# Fitting a minibinder to a bacterial glyoxalase-like protein

How do you grip a few greasy side chains scattered among carboxylates? That is the problem at this site on a bacterial glyoxalase-like domain-containing protein. Covering hydrocarbon generally helps proteins associate, but stripping water from nearby charges has a cost.

Target sequence: MLKLDHLTVIAPSLAEGVEHVRRCLDLDVPFGQRHAYMGTHNHLLQLGDTVYLEIVALDPDAKHPGRARWFGLDDQGRVRRDWDAGYRLRGWVARTDDIDGVLEGREAIFGRKVALPMDNPSFDFAIPDDGSLPLDGGAPCIIDRRGKPRSMASIADLGARLQGFSLEHPEAEAIETLLRGLSVDRPPVVMQSGRQCYRARIATPGGVRELC

Starting binder, 71 residues: MARRPGELTEEDARIIARAILRIGGRRYARRVLRQLRDENLPRRRRAPVAAAWLFVARELERLLRRRRRRR

Co-folded model of the target and the binder:
């Protein structure tokens, strides 16, 4: 059983990501954390009791971690092109209590298990060797929090609540088939389209808004 | 017809294999195929879910053997 853990806006810079979410949601998402072990940093926002939004970018002040960085962030040309085309919500992370079981036979899609932080691991994340998103963003990243749920109290609650999450995709049948094979609790509604586009419908203090 | 969670049929495997090729092209499909072969060596025989991914590998192999002409 996989569960929706968080949605991911992947930005060329953190400032651009924060401004984009401000424009979409009319919310100023506060700083979250630095990932020294991956050379990234983020801003975090609750979307309810069990789901949050991450805005992630390369940290320009971080030392390179000696491996490809997650969320496809090593390919900054691609990140910029997708950003400029309006595709900014780029994926999601699914949570499991058994990442080894999920990855059995599926490493080719989701990547290899990486224990993080490397020096004192507290969670596992599947990362393809080149850092890319699984199926070019059509499939989720996979996290295993080792039985220690993320403390939602440490993530800002500004009244945002996820109401709907969808993916338009040229290979919608294949994506839907893959997600059924993984037994996902709250998958995106997958729809056939000529383009790949995630959309989230989010209730905010100012009304229901869309993030893409 | 309802499909059980976690179960992949041979038809499902063909659908997924074709999508892998269309999403990432031949280079990505070859990388996926290589890794699927390595992960599913006989000494690593797995539950039916893992075995179903052998059908994905076989379909990728079939699709990659087709010749293409350049424009």
């Amino acid at each position: 059983m996989l569960k929706l853990d968080h949605l991911t806006v992947i930005a060329p810079s953190l400032a651009e990501g924060v401004e984009h979410v401000r424009r979409c949601l009319d919310l100023d998402v506060p700083f979250g954390q630095r990932h020294a072990y991956m050379g990234t940093h983020n801003h975090l926002l609750q979307l309810g009791d069990t789901v949050y939004l991450e805005i992630v970018a390369l940290d320009p002040d971080a030392k390179h971690p000696g491996r490809a960085r997650w969320f496809g962030l090593d390919d900054q040309g691609r990140v910029r092109r997708d950003w400029d085309a309006g595709y900014r919500l780029r994926g999601w992370v699914a949570r499991t209590d058994d990442i080894d079981g999920v990855l059995e036979g599926r490493e080719a899609i989701f990547g290899r298990k990486v224990a993080l932080p490397m020096d004192n691991p507290s969670f596992d994340f599947a990362i393809p060797d080149d850092g890319s998103l699984p199926l070019d963003g059509g499939a989720p990243c996979i996290i295993d929090r080792r039985g220690k749920p993320r403390s939602m109290a440490s993530i800002a609650d500004l009244g945002a609540r996820l109401q709907g999450f969808s993916l338009e995709h040229p290979e919608a049948e294949a994506i839907e088939t893959l997600l059924r094979g993984l037994s996902v609790d709250r998958p995106p509604v997958v729809m056939q389209s000529g383009r790949q586009c995630y959309r989230a419908r989010i209730a905010t203090p100012g009304g229901v808004r869309e993030l893409c | 017809m309802a499909r059980r969670p976690g179960e992949l049929t041979e038809e499902d495997a063909r659908i997924i294999a074709r999508a892998i090729l269309r999403i990432g092209g031949r280079r990505y499909a070859r990388r996926v195929l290589r890794q699927l072969r390595d992960e599913n060596l006989p000494r690593r025989r797995r539950a039916p879910v893992a075995a179903a991914w052998l059908f994905v590998a076989r379909e990728l192999e079939r699709l990659l053997r087709r010749r293409r002409r350049r424009r």

The target offers Ile109, Leu135 and Leu178 as nonpolar footholds, amid acids such as Glu107, Asp130 and Glu171 and the basic Arg106 and Arg180. The binder meets them mainly with its first, second and fourth helices.

Nothing here is measured: every structure and every effect on binding is a computed prediction. Each design is made from, and compared with, the best one so far, called the reference.

## Helix 2 and the loop beyond it

The first design is Y28R/Q35E/E39P. In the binder's helix 2, Tyr28 rests on target Leu135 and Gln35 on target Ala108, while Glu39, in the following loop, hydrogen-bonds to the target backbone at Glu107 and Ala108. Compared with the reference, the trio produces far looser predicted binding.

Arg28 gains a salt bridge to target Asp130 and a hydrogen bond to Ser132, but Glu35 sits near the target's like-charged Asp129, and Pro39 has no lasting contact. The new bonds apparently fail to cover the losses, though no single substitution can be blamed.

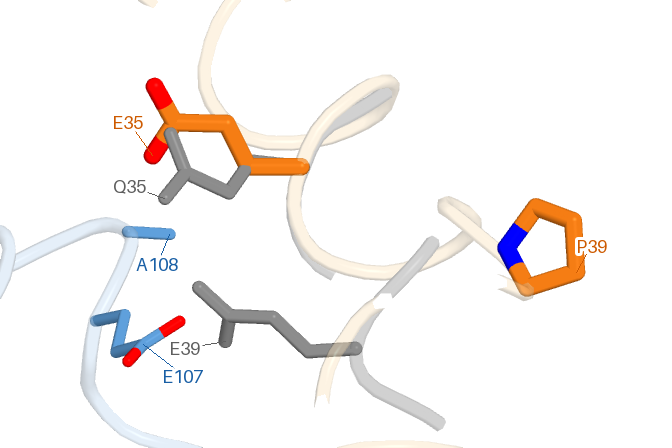
E39P and Q35E by target Glu107 and Ala108, with the old binder laid onto the new pose; old side chains are gray, new ones orange and target residues blue. These views use one predicted model apiece and draw its polar contacts as dashes; only those that persist from model to model count as bonds in the text.

## Along helix 1

In L8K/I15T/R22H, the binder's loop residue Leu8 starts out grazing target Thr177 and Gly181. On helix 1, Ile15 lies against target Glu173 and Ala174, and Arg22 forms a salt bridge with target Glu171. Introducing these substitutions is expected to lower binding sharply.

Thr15 keeps the same neighbors with less hydrocarbon, His22 offers a hydrogen bond in place of the salt bridge, and Lys8 brings positive charge near target Arg180. Each could contribute.

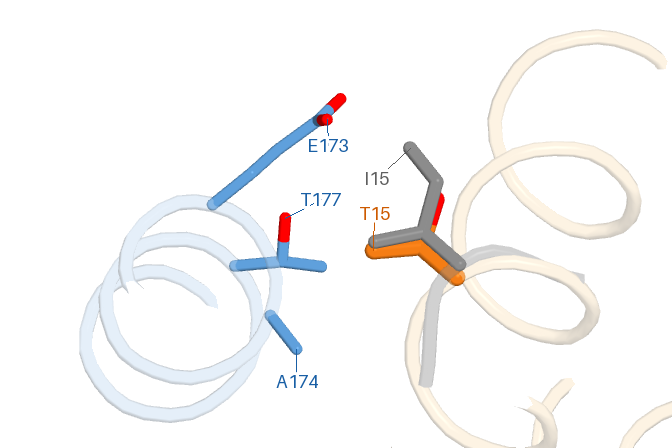
I15T beside target Glu173, Ala174 and Thr177.

A19K changes a single helix 1 residue, whose methyl group sits against target Glu171. Predicted affinity after A19K stands far below that of the reference.

Lysine beside glutamate sounds attractive, but this variant has no reliable modelled pose. The likeliest inference is that a long side chain does not fit here.

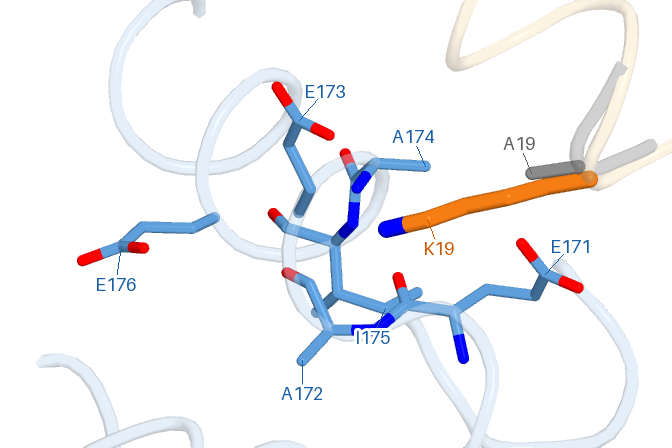
A19K laid onto the earlier design's pose, with target Glu171 through Glu176.

## The aromatic residue on helix 4

W53Y shrinks the binder's Trp53, which lies across target Arg106, Ile109 and Leu178. Basically, the substitution moves predicted binding neither up nor down.

Tyr53 keeps only the Arg106 contact, and binder Ile20 loses touch with target Ile109. A smaller aromatic ring seems sufficient, although the contacts do not explain why these losses cost so little. Tryptophan stays.

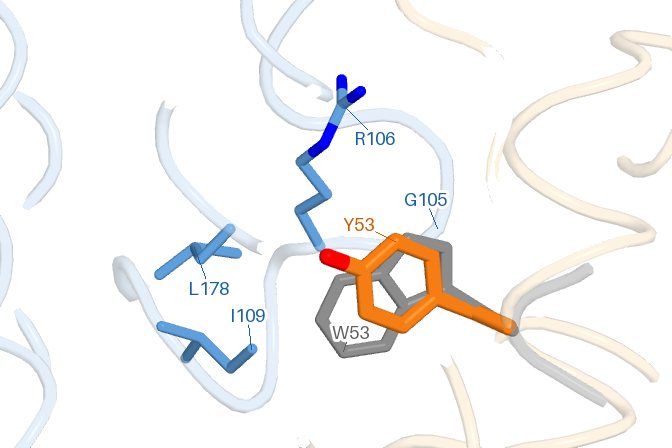
W53Y among target Gly105, Arg106, Ile109 and Leu178.

## The end of helix 1 and the interface margins

R22L/I23T/E39H replaces the binder's salt bridge to target Glu171, its Ile23 resting on target Leu135, His169 and Glu171, and its backbone-binding Glu39. Modelled engagement of the target wanes severely.

The complex cannot be placed with confidence. Losing an ion pair and a neighboring hydrophobic contact together is a plausible cause, but His39 may also matter.

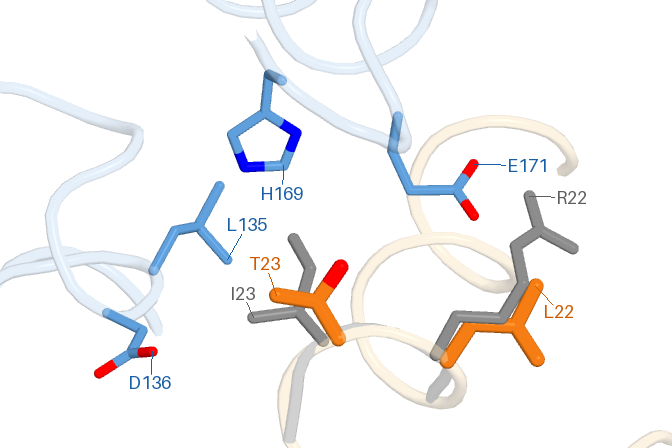
I23T and R22L near target Leu135, Asp136, His169 and Glu171.

N40Q lengthens an amide in the binder's helix 3 that has no stable partner on the target. Set against the reference, it produces roughly equivalent predicted binding.

Gln40 finds no partner either, as might be expected of a mild change at the margin, and it is not kept.

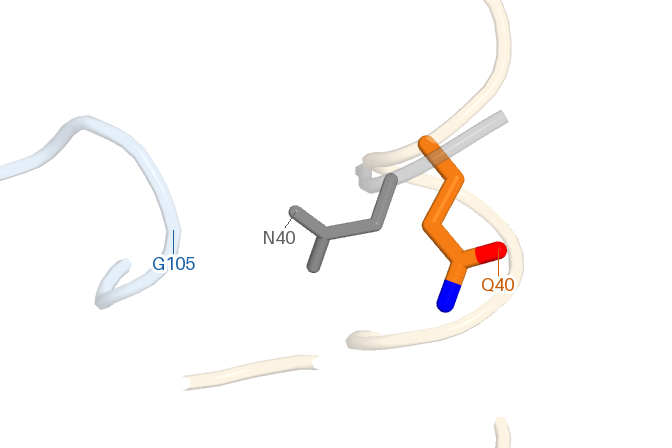
N40Q with target Gly105.

G6N adds a side chain in the binder's opening loop, where Gly6 brushes target Gly181 and Ser183. Introducing it is predicted to leave binding essentially intact.

Asn6 settles against Gly181, and binder Arg3 no longer sits close to target Arg180. Neither shift appears to count for much, so the starting design remains the reference.

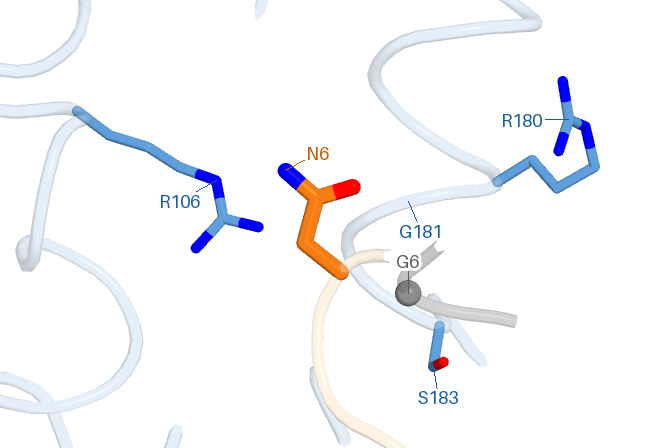
G6N with target Arg106, Arg180, Gly181 and Ser183.

## Across helices 2 and 4

R31N/V32P/E39D alters binder Arg31, which pairs with target Asp130, and Val32, which lightly touches target Ala108 and Ile109. It also shortens Glu39, the loop's link to the target backbone. The combination pushes computed binding steeply downward.

Pro32 meets Ala108 and binder Arg27 takes over the Asp130 bridge, but Asn31 and Asp39 hold nothing steadily. Proline, lacking a backbone NH, may also destabilize helix 2.

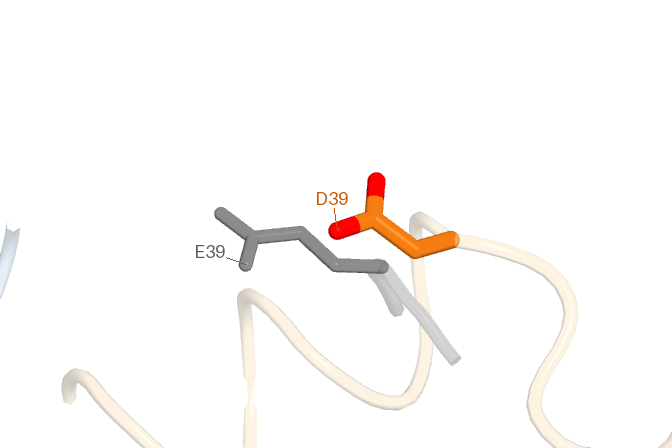
E39D with the old binder laid onto the new pose, and no target residue near enough to draw.

R27K/Q35E/W53L changes three binder residues: Arg27, which has no regular contact in the reference, Gln35 on target Ala108, and Trp53 on target Arg106, Ile109 and Leu178. Predicted engagement falls away dramatically.

No trustworthy pose emerges. Losing the aromatic face and adding an acid are both reasonable suspects, and this design cannot separate them.

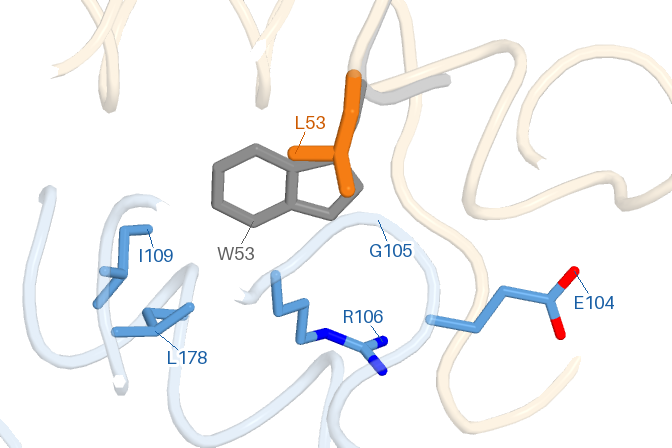
W53L with target Glu104, Gly105, Arg106, Ile109 and Leu178.

V49E puts an acid on helix 4, where the binder's Val49 only skims target Arg106. Compared with the reference, it produces tighter predicted binding.

Glu49 lies near target Glu104, a like charge, so its own contacts do not explain the gain. The benefit may be indirect: binder Glu39 now hydrogen-bonds to the target backbone at Gly105 and Arg106, giving up Ala108. V49E is carried forward in the new reference.

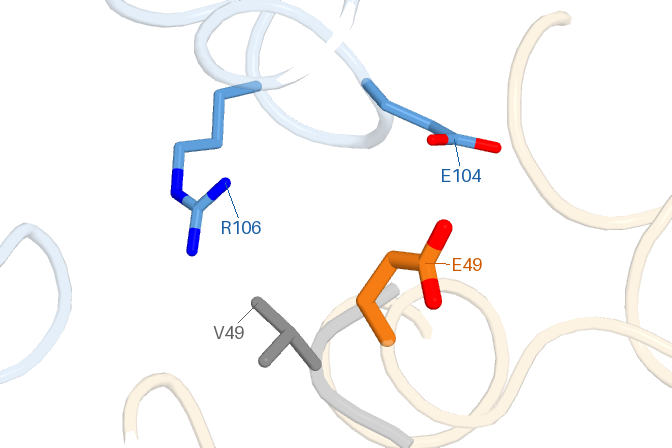
V49E beside target Glu104 and Arg106.

## Charged and polar positions on helices 1 and 2

R30E/Q35E/W53Y replaces binder Arg30, which has no persistent target contact, Gln35 on target Ala108, and Trp53, now covering target Gly105 as well as its earlier partners. Introducing the set is predicted to lower binding greatly.

Glu35 again approaches target Asp129, Tyr53 misses target Leu178, and binder Glu39 loses its two new hydrogen bonds. Since W53Y alone is neutral in the starting design, suspicion falls on the added acids.

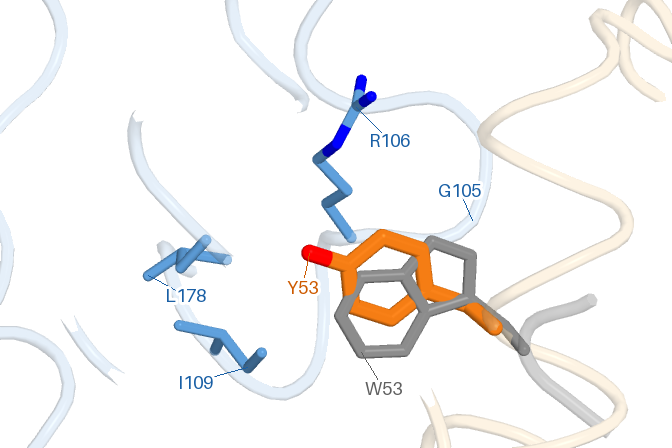
W53Y against target Gly105, Arg106, Ile109 and Leu178.

I15A/R22M/R31E trims the binder side chain lying on target Glu173 and Ala174, and replaces the arginines paired with target Glu171 and Asp130. Computed affinity stands far below that of the reference.

There is no dependable pose to inspect. Presumably less packing, two missing salt bridges and an acid facing Asp130 are too much together.

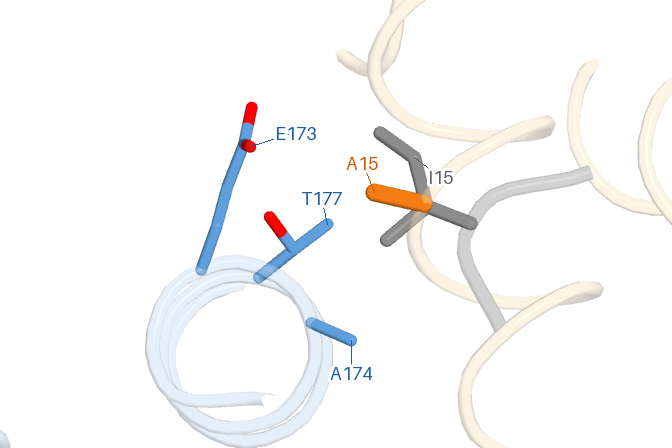
I15A beside target Glu173, Ala174 and Thr177.

Q35E now appears alone, turning the binder amide on target Ala108 into a carboxylate. Basically, it pushes predicted binding downward.

Glu35 still touches Ala108 but sits near target Asp129, and binder Glu39 lets go of target Gly105 and Arg106. Because the side chain's shape hardly changes, charge repulsion is the likely cause. It may explain part of the larger drops in earlier designs containing Q35E.

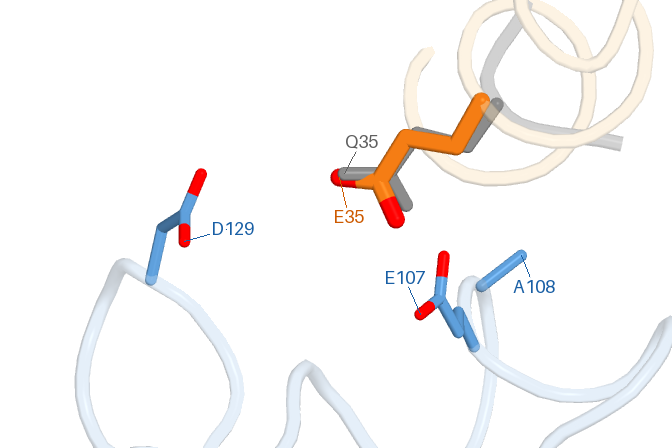
Q35E with target Glu107, Ala108 and Asp129.

R30E, also alone, reverses a charge on helix 2 that has no steady partner across the interface. Modelled engagement of the target weakens.

Glu30 has no partner either, yet binder Arg43 loses a salt bridge to target Glu104. A less positive binder may suit this acidic surface less well, or the substitution may shift the binder's own structure.

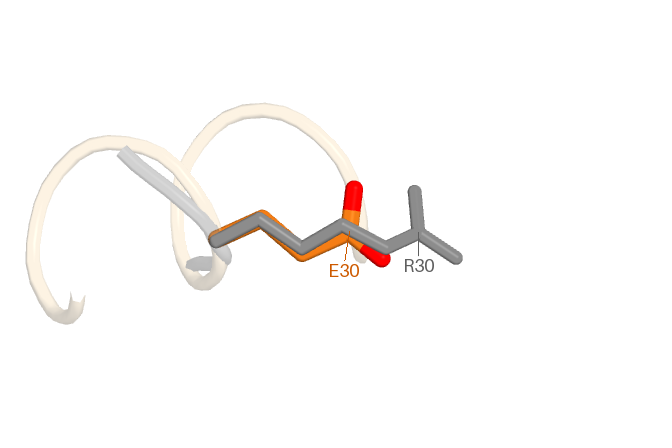
R30E, with no target residue close enough to be drawn.

## The middle of helix 1 and the end of helix 2

A19G/D38A/E39S shrinks three binder residues: Ala19 against target Glu171, Asp38 with no lasting contact, and Glu39, which bonds to the target backbone but lies near the charge of Glu107. Predicted affinity stands above that of the reference, and all three are kept.

Gly19 and Ser39 make only glancing contacts. Elsewhere, binder Gly6 forms a backbone hydrogen bond with target Arg180, binder Asp12 makes a salt bridge to that arginine, and binder Leu8 settles on target Gly181. Some contacts disappear, including the bridge from binder Arg31 to Asp130. Shedding two acids may ease repulsion while glycine lets helix 1 reseat, but none of these substitutions is tested alone.

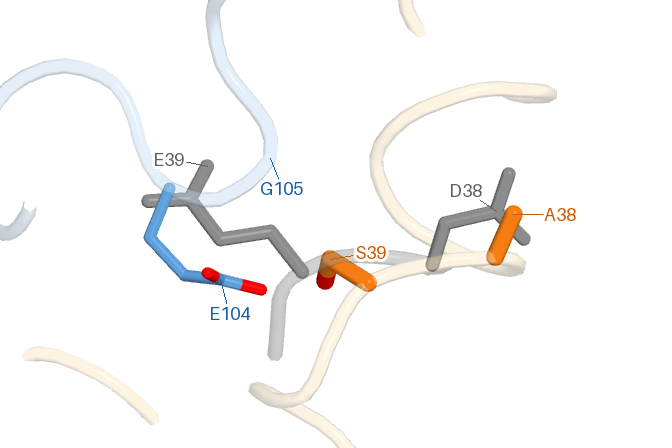
E39S and D38A near target Glu104 and Gly105, with the old binder laid onto the new pose.

## The whole interface

The best design overall is A19G/D38A/E39S/V49E, predicted to bind far better than the start. In its confidently modelled interface, binder Glu49 forms a salt bridge with target Arg106.

Final sequence: MARRPGELTEEDARIIARGILRIGGRRYARRVLRQLRASNLPRRRRAPEAAAWLFVARELERLLRRRRRRR

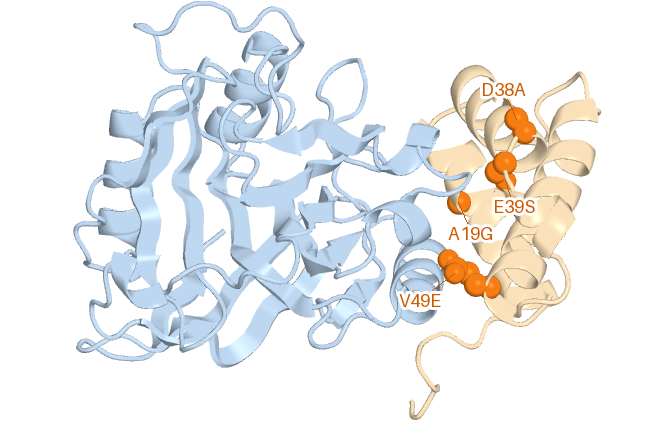
The final complex, with the target pale blue, the binder pale orange and side chains that differ from the start as orange spheres.

The predictions favor a binder with nonpolar Ile15, Ile16 and Ile23 along helix 1, Tyr28 over target Ile109 and Leu135, and Arg22 paired with target Glu171. Support for these comes from contacts and combined substitutions. Single substitutions argue more directly for a small residue at binder position 19, a neutral amide at 35 and glutamate at 49, with either tryptophan or tyrosine at 53. Positions 6 and 40 tolerate the modest changes tried.

What to avoid is a long side chain at 19, acids at 30 or 35, and probably proline within helix 2. On this largely acidic site, the predictions favor placing the binder's negative charges where a target arginine can meet them, as Asp12 meets Arg180 and Glu49 meets Arg106.